Designing a minibinder against a DUF4440 domain-containing protein

The target is a DUF4440 domain-containing protein from Bacteroidota.

Target sequence: MDNKKLETLHSDLLKAWNNQDATKMASLFTDNGESIGFDGSLYKGRDEIEAEISKIFNHHQTAIYVWKVKDMRFLKPEVAILRAIVGMIPPGQKAINPAANAIQTITAVKQNDVWKVDLFQNTPAQFHGRPEMADEFTKELSALVK

Starting binder sequence: MSLRELAKQIDEEFVRVMKEAIEKMEGAKNQAEKMAIAAKAEEEFEQKVKNILKENGVGEEESKLILDIAQSEFAHRLVMLLYGVF

Computed backbone of the complex, before any changes:
């Protein structure tokens, strides 16, 4: 079931982050996969992605992800787009910090019967003076924290 | 004062308060110290923005909107500094 495999690809990506496993996280990308990060930085290729993730883990005690998949669309049998909402719980805390809320989009390709991330986009969920929207976003994710 | 001039005043305080926070965090011994520095910076920036809005006679509804936007932008920058986000 490719829907489940696609959902697992996304959850494995975030679990690798939550375990501070840069090698595992980067291994989920295609060789030439790309990432557009939370700050808009573009990294091209699995090696650059691994290096950046490693650098973050070496310099920070990182927050952990909470996520909910919102959509999966197959453009072709071997090409798909997954969209999720995500939040993060800072180290030593029990609640999501809304400042790190994001919408994640992955473009995935199936290579040798294995789904991999070809493009990762981590778009800040900035509601531009609409705190009620930020609260609803956080509330939906917080229901998953237990 | 025009909205452009008001935004410029707020942006100047953003940069000043954030630069001080970054410098203090470089000297911090652990994450708890960094988080304390960040909390103080958020409080300082909030108060600076409130003062700017009051001094310029900005109405209550417009002030709430401007403050919310300014605080959101400040918090986004602090998240990058404290935790690193990919």
């Amino acid at each position: 079931m490719d829907n489940k495999k696609l959902e697992t690809l996304h959850s494995d990506l975030l679990k690798a982050w939550n375990n501070q496993d840069a090698t595992k996280m980067a291994s989920l990308f295609t060789d030439n996969g790309e990432s557009i990060g939370f700050d808009g930085s573009l990294y091209k290729g699995r090696d650059e992605i691994e290096a950046e993730i490693s650098k973050i883990f070496n310099h920070h005690q990182t927050a952990i992800y909470v996520w909910k998949v919102k959509d999966m669309r197959f453009l072709k049998p071997e090409v798909a787009i997954l969209r999720a909402i995500v939040g993060m719980i800072p180290p030593g805390q029990k609640a999501i910090n809304p400042a790190a809320n994001a919408i994640q989009t992955i473009t995935a390709v199936k290579q040798n019967d294995v789904w991999k991330v070809d493009l990762f986009q981590n778009t800040p969920a900035q509601f531009h003076g609409r705190p009620e929207m930020a609260d609803e976003f956080t509330k939906e994710l917080s229901a998953l924290v237990k | 004062m025009s909205l452009r001039e008001l935004a410029k005043q707020i942006d100047e305080e953003f940069v000043r308060v954030m630069k001080e926070a970054i410098e203090k965090m470089e000297g911090a011994k652990n994450q708890a110290e960094k988080m304390a520095i960040a909390a103080k910076a958020e409080e300082e920036f909030e108060q600076k923005v409130k003062n700017i809005l009051k001094e310029n006679g900005v109405g209550e509804e417009e002030s709430k909107l401007i403050l919310d936007i300014a605080q959101s932008e400040f918090a986004h920058r602090l998240v990058m500094l404290l935790y690193g986000v990919f």

Every structure and outcome here reflects a computer model's view of the interface, and none is a laboratory measurement.

1. Binder Y83, on helix 3, rests against the target's loop prolines P90 and P91. Is the Y83S mutant likely to gain or lose affinity? It is predicted to lose a great deal, so the starting design remains the parent. Serine only grazes target H60 through A63, and binder V85 and F86 shed some contacts. A broad ring probably covers the prolines as a small side chain cannot.

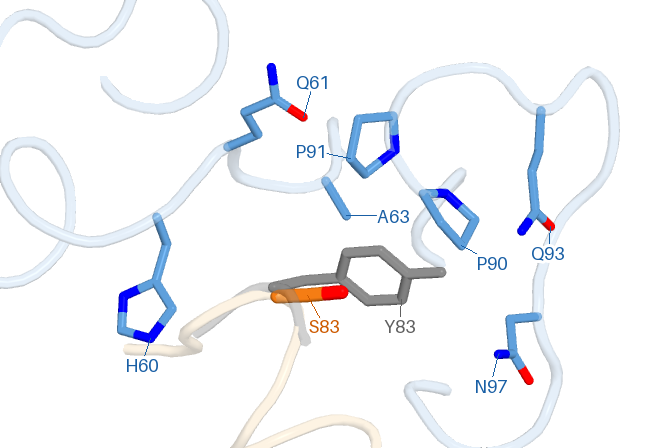
Y83S near target H60, Q61, A63, P90 and P91, with the old side chain gray, the new one orange and target residues blue. Only one of the repeated predictions is pictured each time, with dashes for its possible hydrogen bonds; some don't hold up in repeat predictions, and the text doesn't count them.

2. Binder Q31, on helix 2, brushes target Q61 and P91, while V85, in the terminal loop, lies against target F38 and M88. Is Q31L with V85I a gain or a loss? A predicted gain, and this mutant becomes the parent. L31 settles onto Q61 and P91, and I85 adds target A100. Extra nonpolar surface plausibly improves the fit, though either mutation could be responsible.

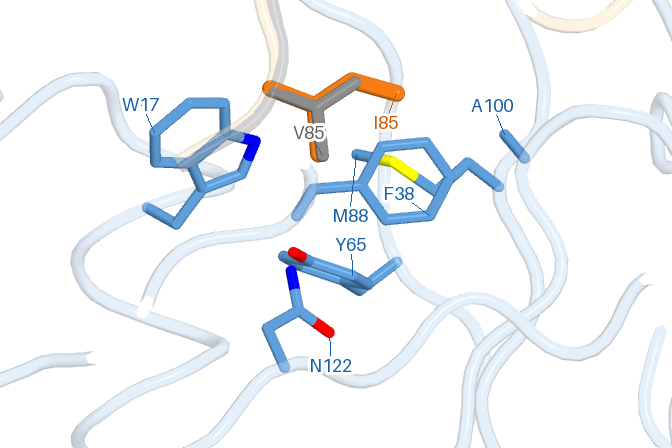
V85I beside target F38, M88 and A100.

3. Binder L81 and L82 skim target H60, and Y83 covers the prolines. Binder F86 sits among target W17, I49, I53, I56 and F120, its backbone hydrogen-bonded to F38 and N122. Is binding preserved with L81M, L82M, Y83P and F86H? No, predicted binding falls sharply, and the parent stays. The model cannot place this binder with confidence. Proline may disrupt the helix end, and histidine may be too polar for the pocket, but the effects cannot be separated.

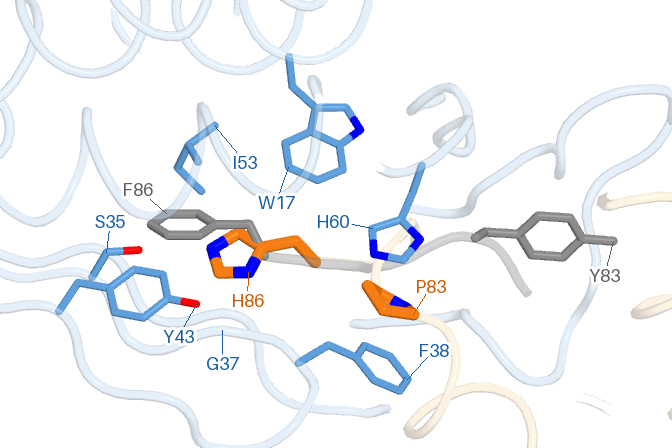
F86H and Y83P with target W17, F38, I53 and H60.

4. Binder K40, on helix 2, makes no lasting contact with the target. Is K40E predicted to bind more strongly? No, it appears comparable, and we keep the parent. Glutamate also stays clear of the target, which probably explains why reversing the charge matters little.

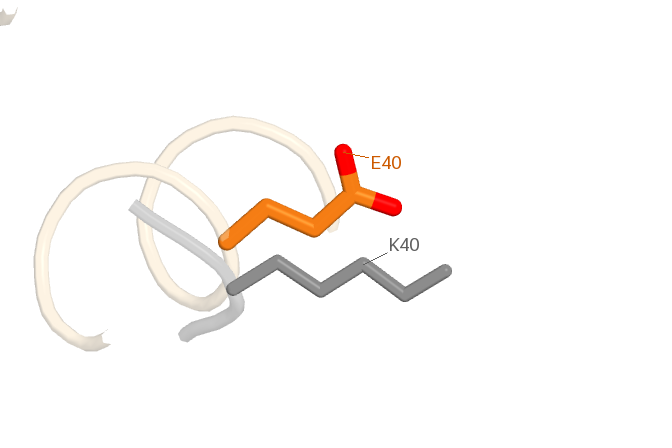
K40E, with no target residue close enough to draw.

5. Binder D68, on helix 3, hydrogen-bonds to the backbone of target G129 and touches P131. Does D68I tend to improve or spoil binding? In the prediction it does neither, and the parent stands. Isoleucine leans on G129 without the hydrogen bond, while binder H76 loses touch with target F38 and P124. That bond seems dispensable.

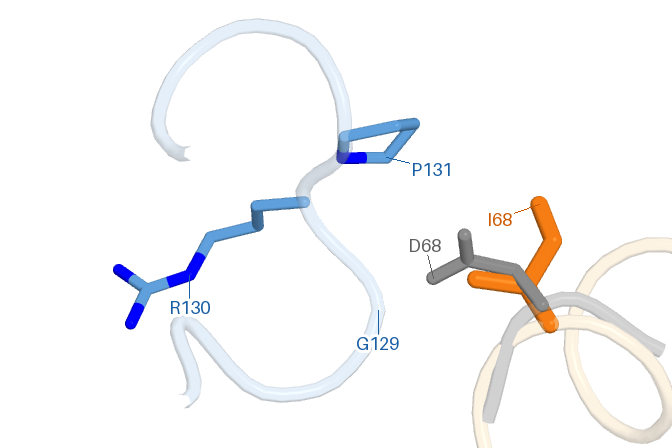
D68I beside target G129, R130 and P131.

6. Binder H76, also on helix 3, lies against target F38 and P124. Should we expect H76Q to gain or lose affinity? It is predicted to gain, and it becomes the parent. Glutamine keeps both contacts, and binder I69 now meets target H128. A flexible side chain may let the helix settle better.

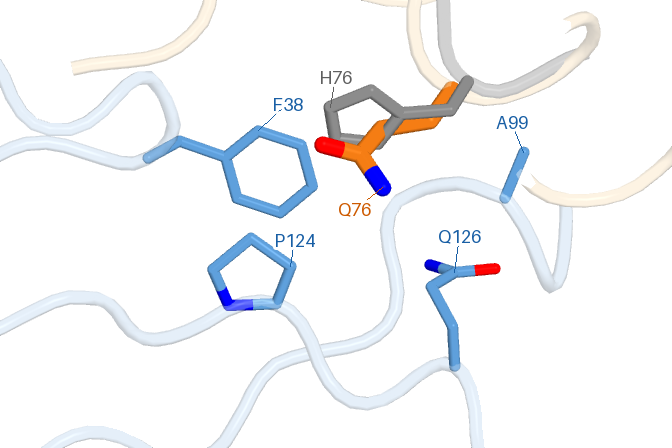
H76Q among target F38, A99, P124 and Q126.

7. Binder K50 and E62 have no stable target partners, Q76 touches target F38 and P124, and I85 touches F38, M88 and A100. Do K50E, E62L, Q76N and I85V add up to a gain or a loss? The prediction is a wash, so none is kept. N76 hydrogen-bonds to target Q126 and the A99 backbone, V85 gives up A100, and the other two stay out of contact. Gains and losses may cancel, or each may be small.

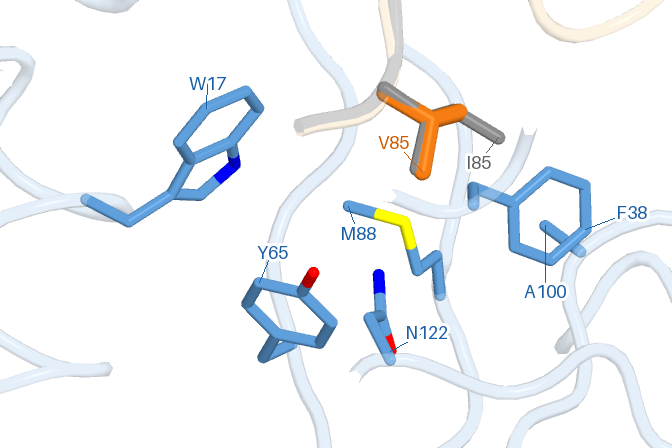
I85V beside target F38, M88 and A100.

8. Binder N30 sits in a loop with no regular target contact. Does binding survive N30S? Yes, predicted binding is essentially preserved, and the parent is unchanged. Serine finds no partner either, so this exchange of small polar residues probably goes unfelt at the interface.

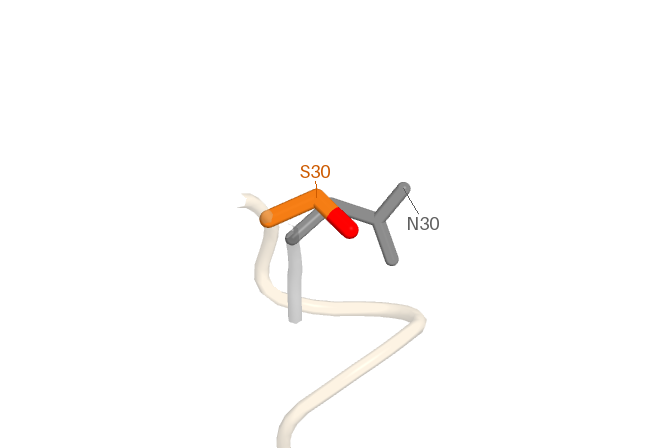
N30S, with no target residue within drawing range.

9. Binder L31 contacts target Q61 and P91, M35 grazes Q93, L65 rests on G129, and F86 fills the pocket at W17. Is a mutant with L31Q, M35S, L65N and F86N predicted to bind more strongly? No, it appears far weaker and is dropped. Q31 hardly reaches Q61, S35 and N65 lose contact, and N86 keeps only W17, I53 and the backbone bond to N122. A small polar residue in a greasy pocket is a likely cause, though all four sites lose nonpolar surface.

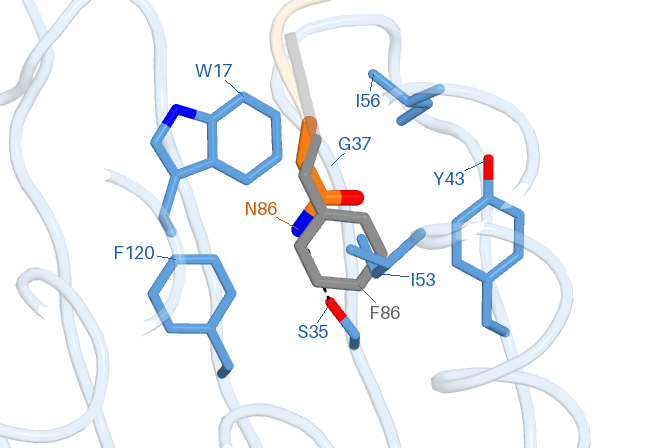
F86N among target W17, I53, I56 and F120.

10. Binder A7, on helix 1, has no steady partner, nor do K40 and E62, while M35 just reaches target Q93. Do A7Q, M35E, K40E and E62L improve or spoil binding? The model says they improve it, and all four pass into the parent. E35 still only brushes Q93 and the rest remain off the target, so contacts do not explain the gain. K40E alone made little difference earlier.

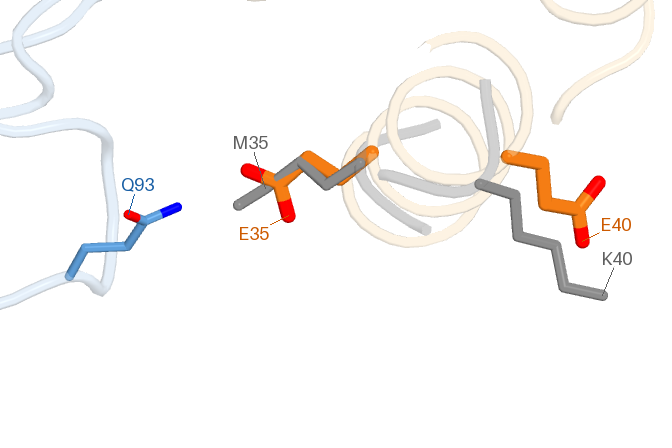
M35E and K40E, with target Q93.

11. Binder Y83 covers target P90 and P91, and I85 meets F38, M88 and A100. Is affinity likely to rise or fall with Y83S and I85Q? It is predicted to fall steeply, and the parent stays. S83 again merely skims target H60 through A63, and Q85 retains only F38. Y83S was very costly on its own, so we cannot tell how much I85Q adds.

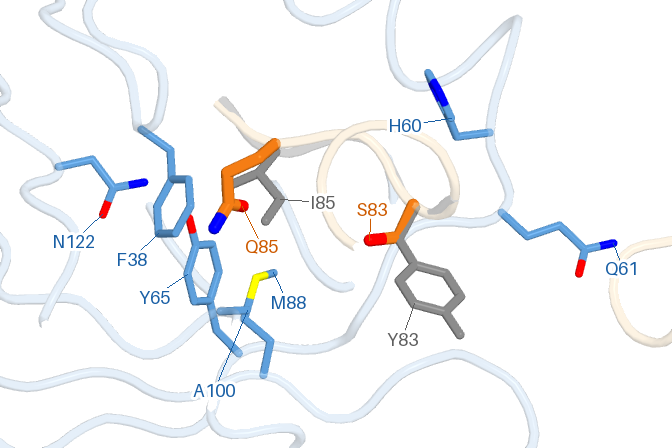
I85Q and Y83S near target F38, H60, Q61, M88 and A100.

12. Binder L31 touches target Q61 and P91, M80 lies on F38 and D39, and Y83 covers the prolines. Binder G84 lightly meets target W17, I56, H60 and T62. Are L31W, M80R, Y83F and G84Q a gain or a loss? A large predicted loss, and the mutant is set aside. Yet W31 adds P90 and a backbone hydrogen bond to Q61, R80 trades F38 for a salt bridge with D39, and Q84 hydrogen-bonds to H60. F83 leaves P91 but reaches A63, M88, N97 and A100. Added bulk may crowd the site, although the contacts single out no culprit.

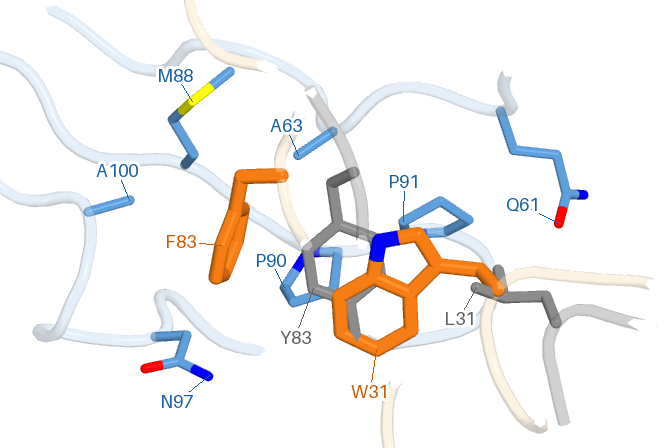
Y83F and L31W with target Q61, A63, M88, P90 and P91.

13. We return to binder Y83, on target P90 and P91. Is binding preserved in Y83D? No, the model shows it greatly reduced, and the parent keeps its tyrosine. Aspartate touches only target A63. Like serine, it is probably too short and polar to cover the prolines.

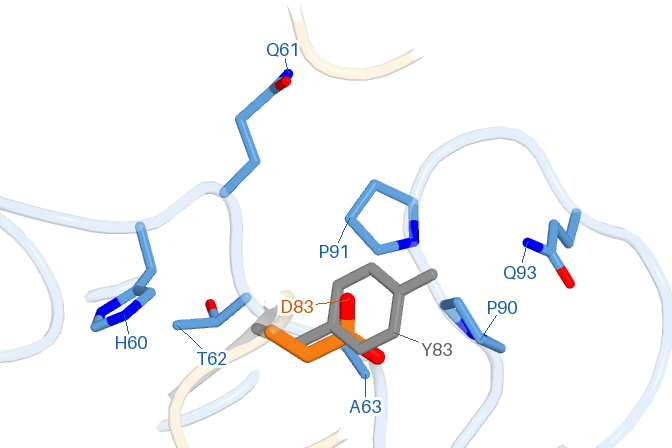
Y83D near target A63, P90 and P91.

14. Binder V79, on helix 3, nestles against target A99 and A100, and F86 occupies the W17 pocket. Is V79K with F86V predicted to bind more strongly? No, it appears much weaker, and neither is kept. K79 leaves the alanines for target N97. V86 holds both backbone bonds and still touches W17, I53 and F120, but loses S35, I49, E52 and I56. A charge at the alanine patch, an underfilled pocket, or both could be to blame.

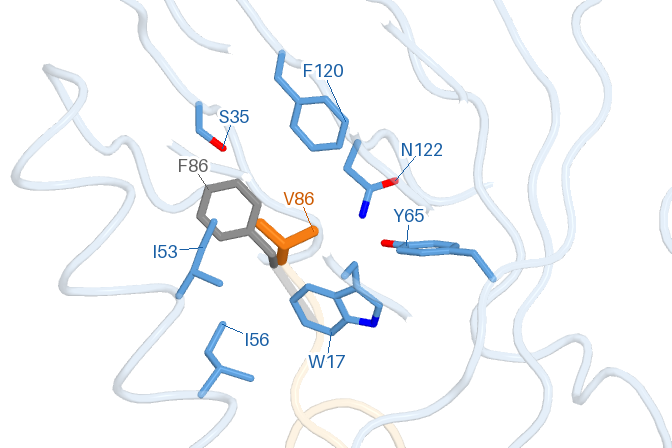
F86V among target W17, S35, I53, I56 and F120.

15. In the parent, binder D68 rests on target G129 and hydrogen-bonds to its backbone. Does D68N help or harm binding? It is predicted to do neither, so D68 stays. Asparagine makes the same contacts, suggesting, as isoleucine did, that the charge is unnecessary.

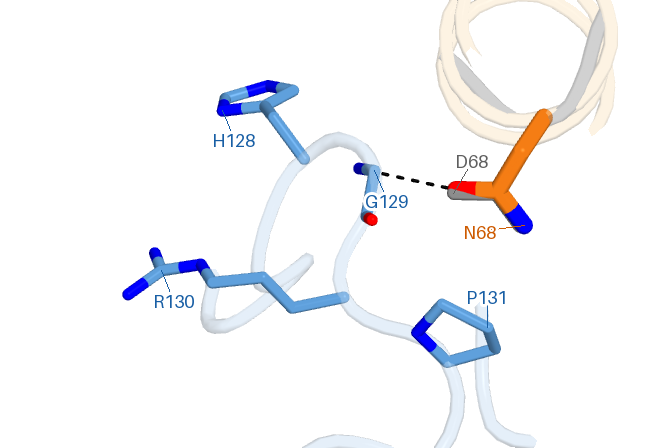
D68N beside target H128, G129, R130 and P131.

16. Binder Q76 now touches and hydrogen-bonds to target Q126. Is Q76M likely to gain or lose affinity? Predicted affinity holds about level, and the parent is retained. Methionine gives up the hydrogen bond but lies against target F38, P124 and Q126, so nonpolar contact may make up the difference.

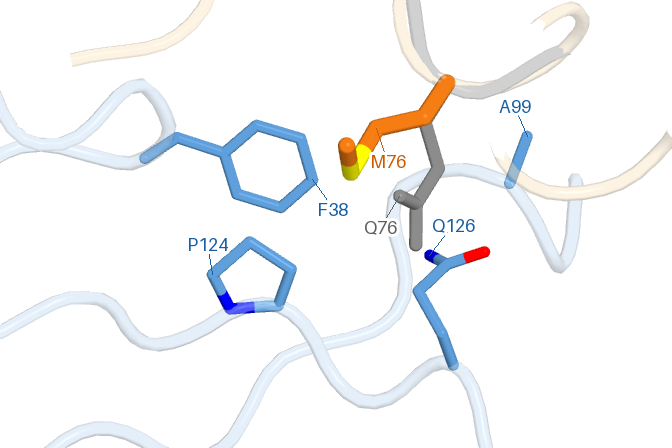
Q76M among target F38, A99, P124 and Q126.

The best design is the mutant from trial 10, carrying A7Q, Q31L, M35E, K40E, E62L, H76Q and V85I. It is predicted to bind far better than the starting design, with a confidently modelled interface.

Final binder sequence: MSLRELQKQIDEEFVRVMKEAIEKMEGAKNLAEKEAIAAEAEEEFEQKVKNILKENGVGEELSKLILDIAQSEFAQRLVMLLYGIF

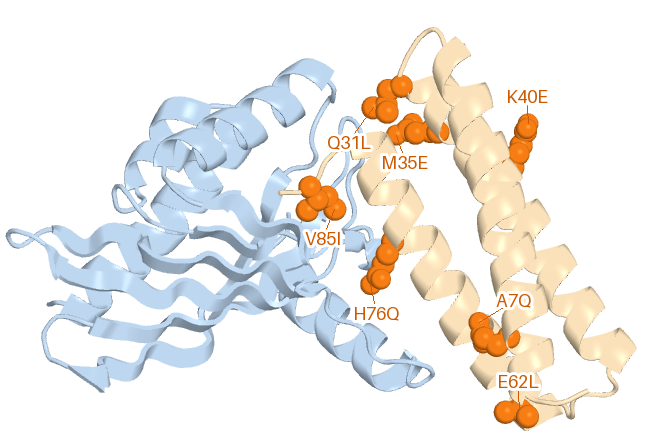
The final complex, with the target pale blue, the binder pale orange and side chains that differ from the start as orange spheres.

What, then, does this target want? The predictions favor a binder whose helix 3 and tail present aromatic and nonpolar side chains. The clearest case is tyrosine at binder position 83, over target P90 and P91. They also favor phenylalanine at 86, in the pocket lined by target W17, I53, I56 and F120, though every replacement there came with other mutations.

Around these, the favored binder places I85 against target F38, M88 and A100, L31 against Q61 and P91, V79 on A99 and A100, and M80 on F38 and D39. At binder position 76, glutamine does better than histidine and methionine does about as well as glutamine, while position 68 accepts aspartate, asparagine or isoleucine.

The predictions argue against small polar residues at 83 and, less directly, against smaller or more polar ones at 86, charges at 79 and 80, and added bulk at 31 and 84. New hydrogen bonds and salt bridges are no guarantee of better predicted binding.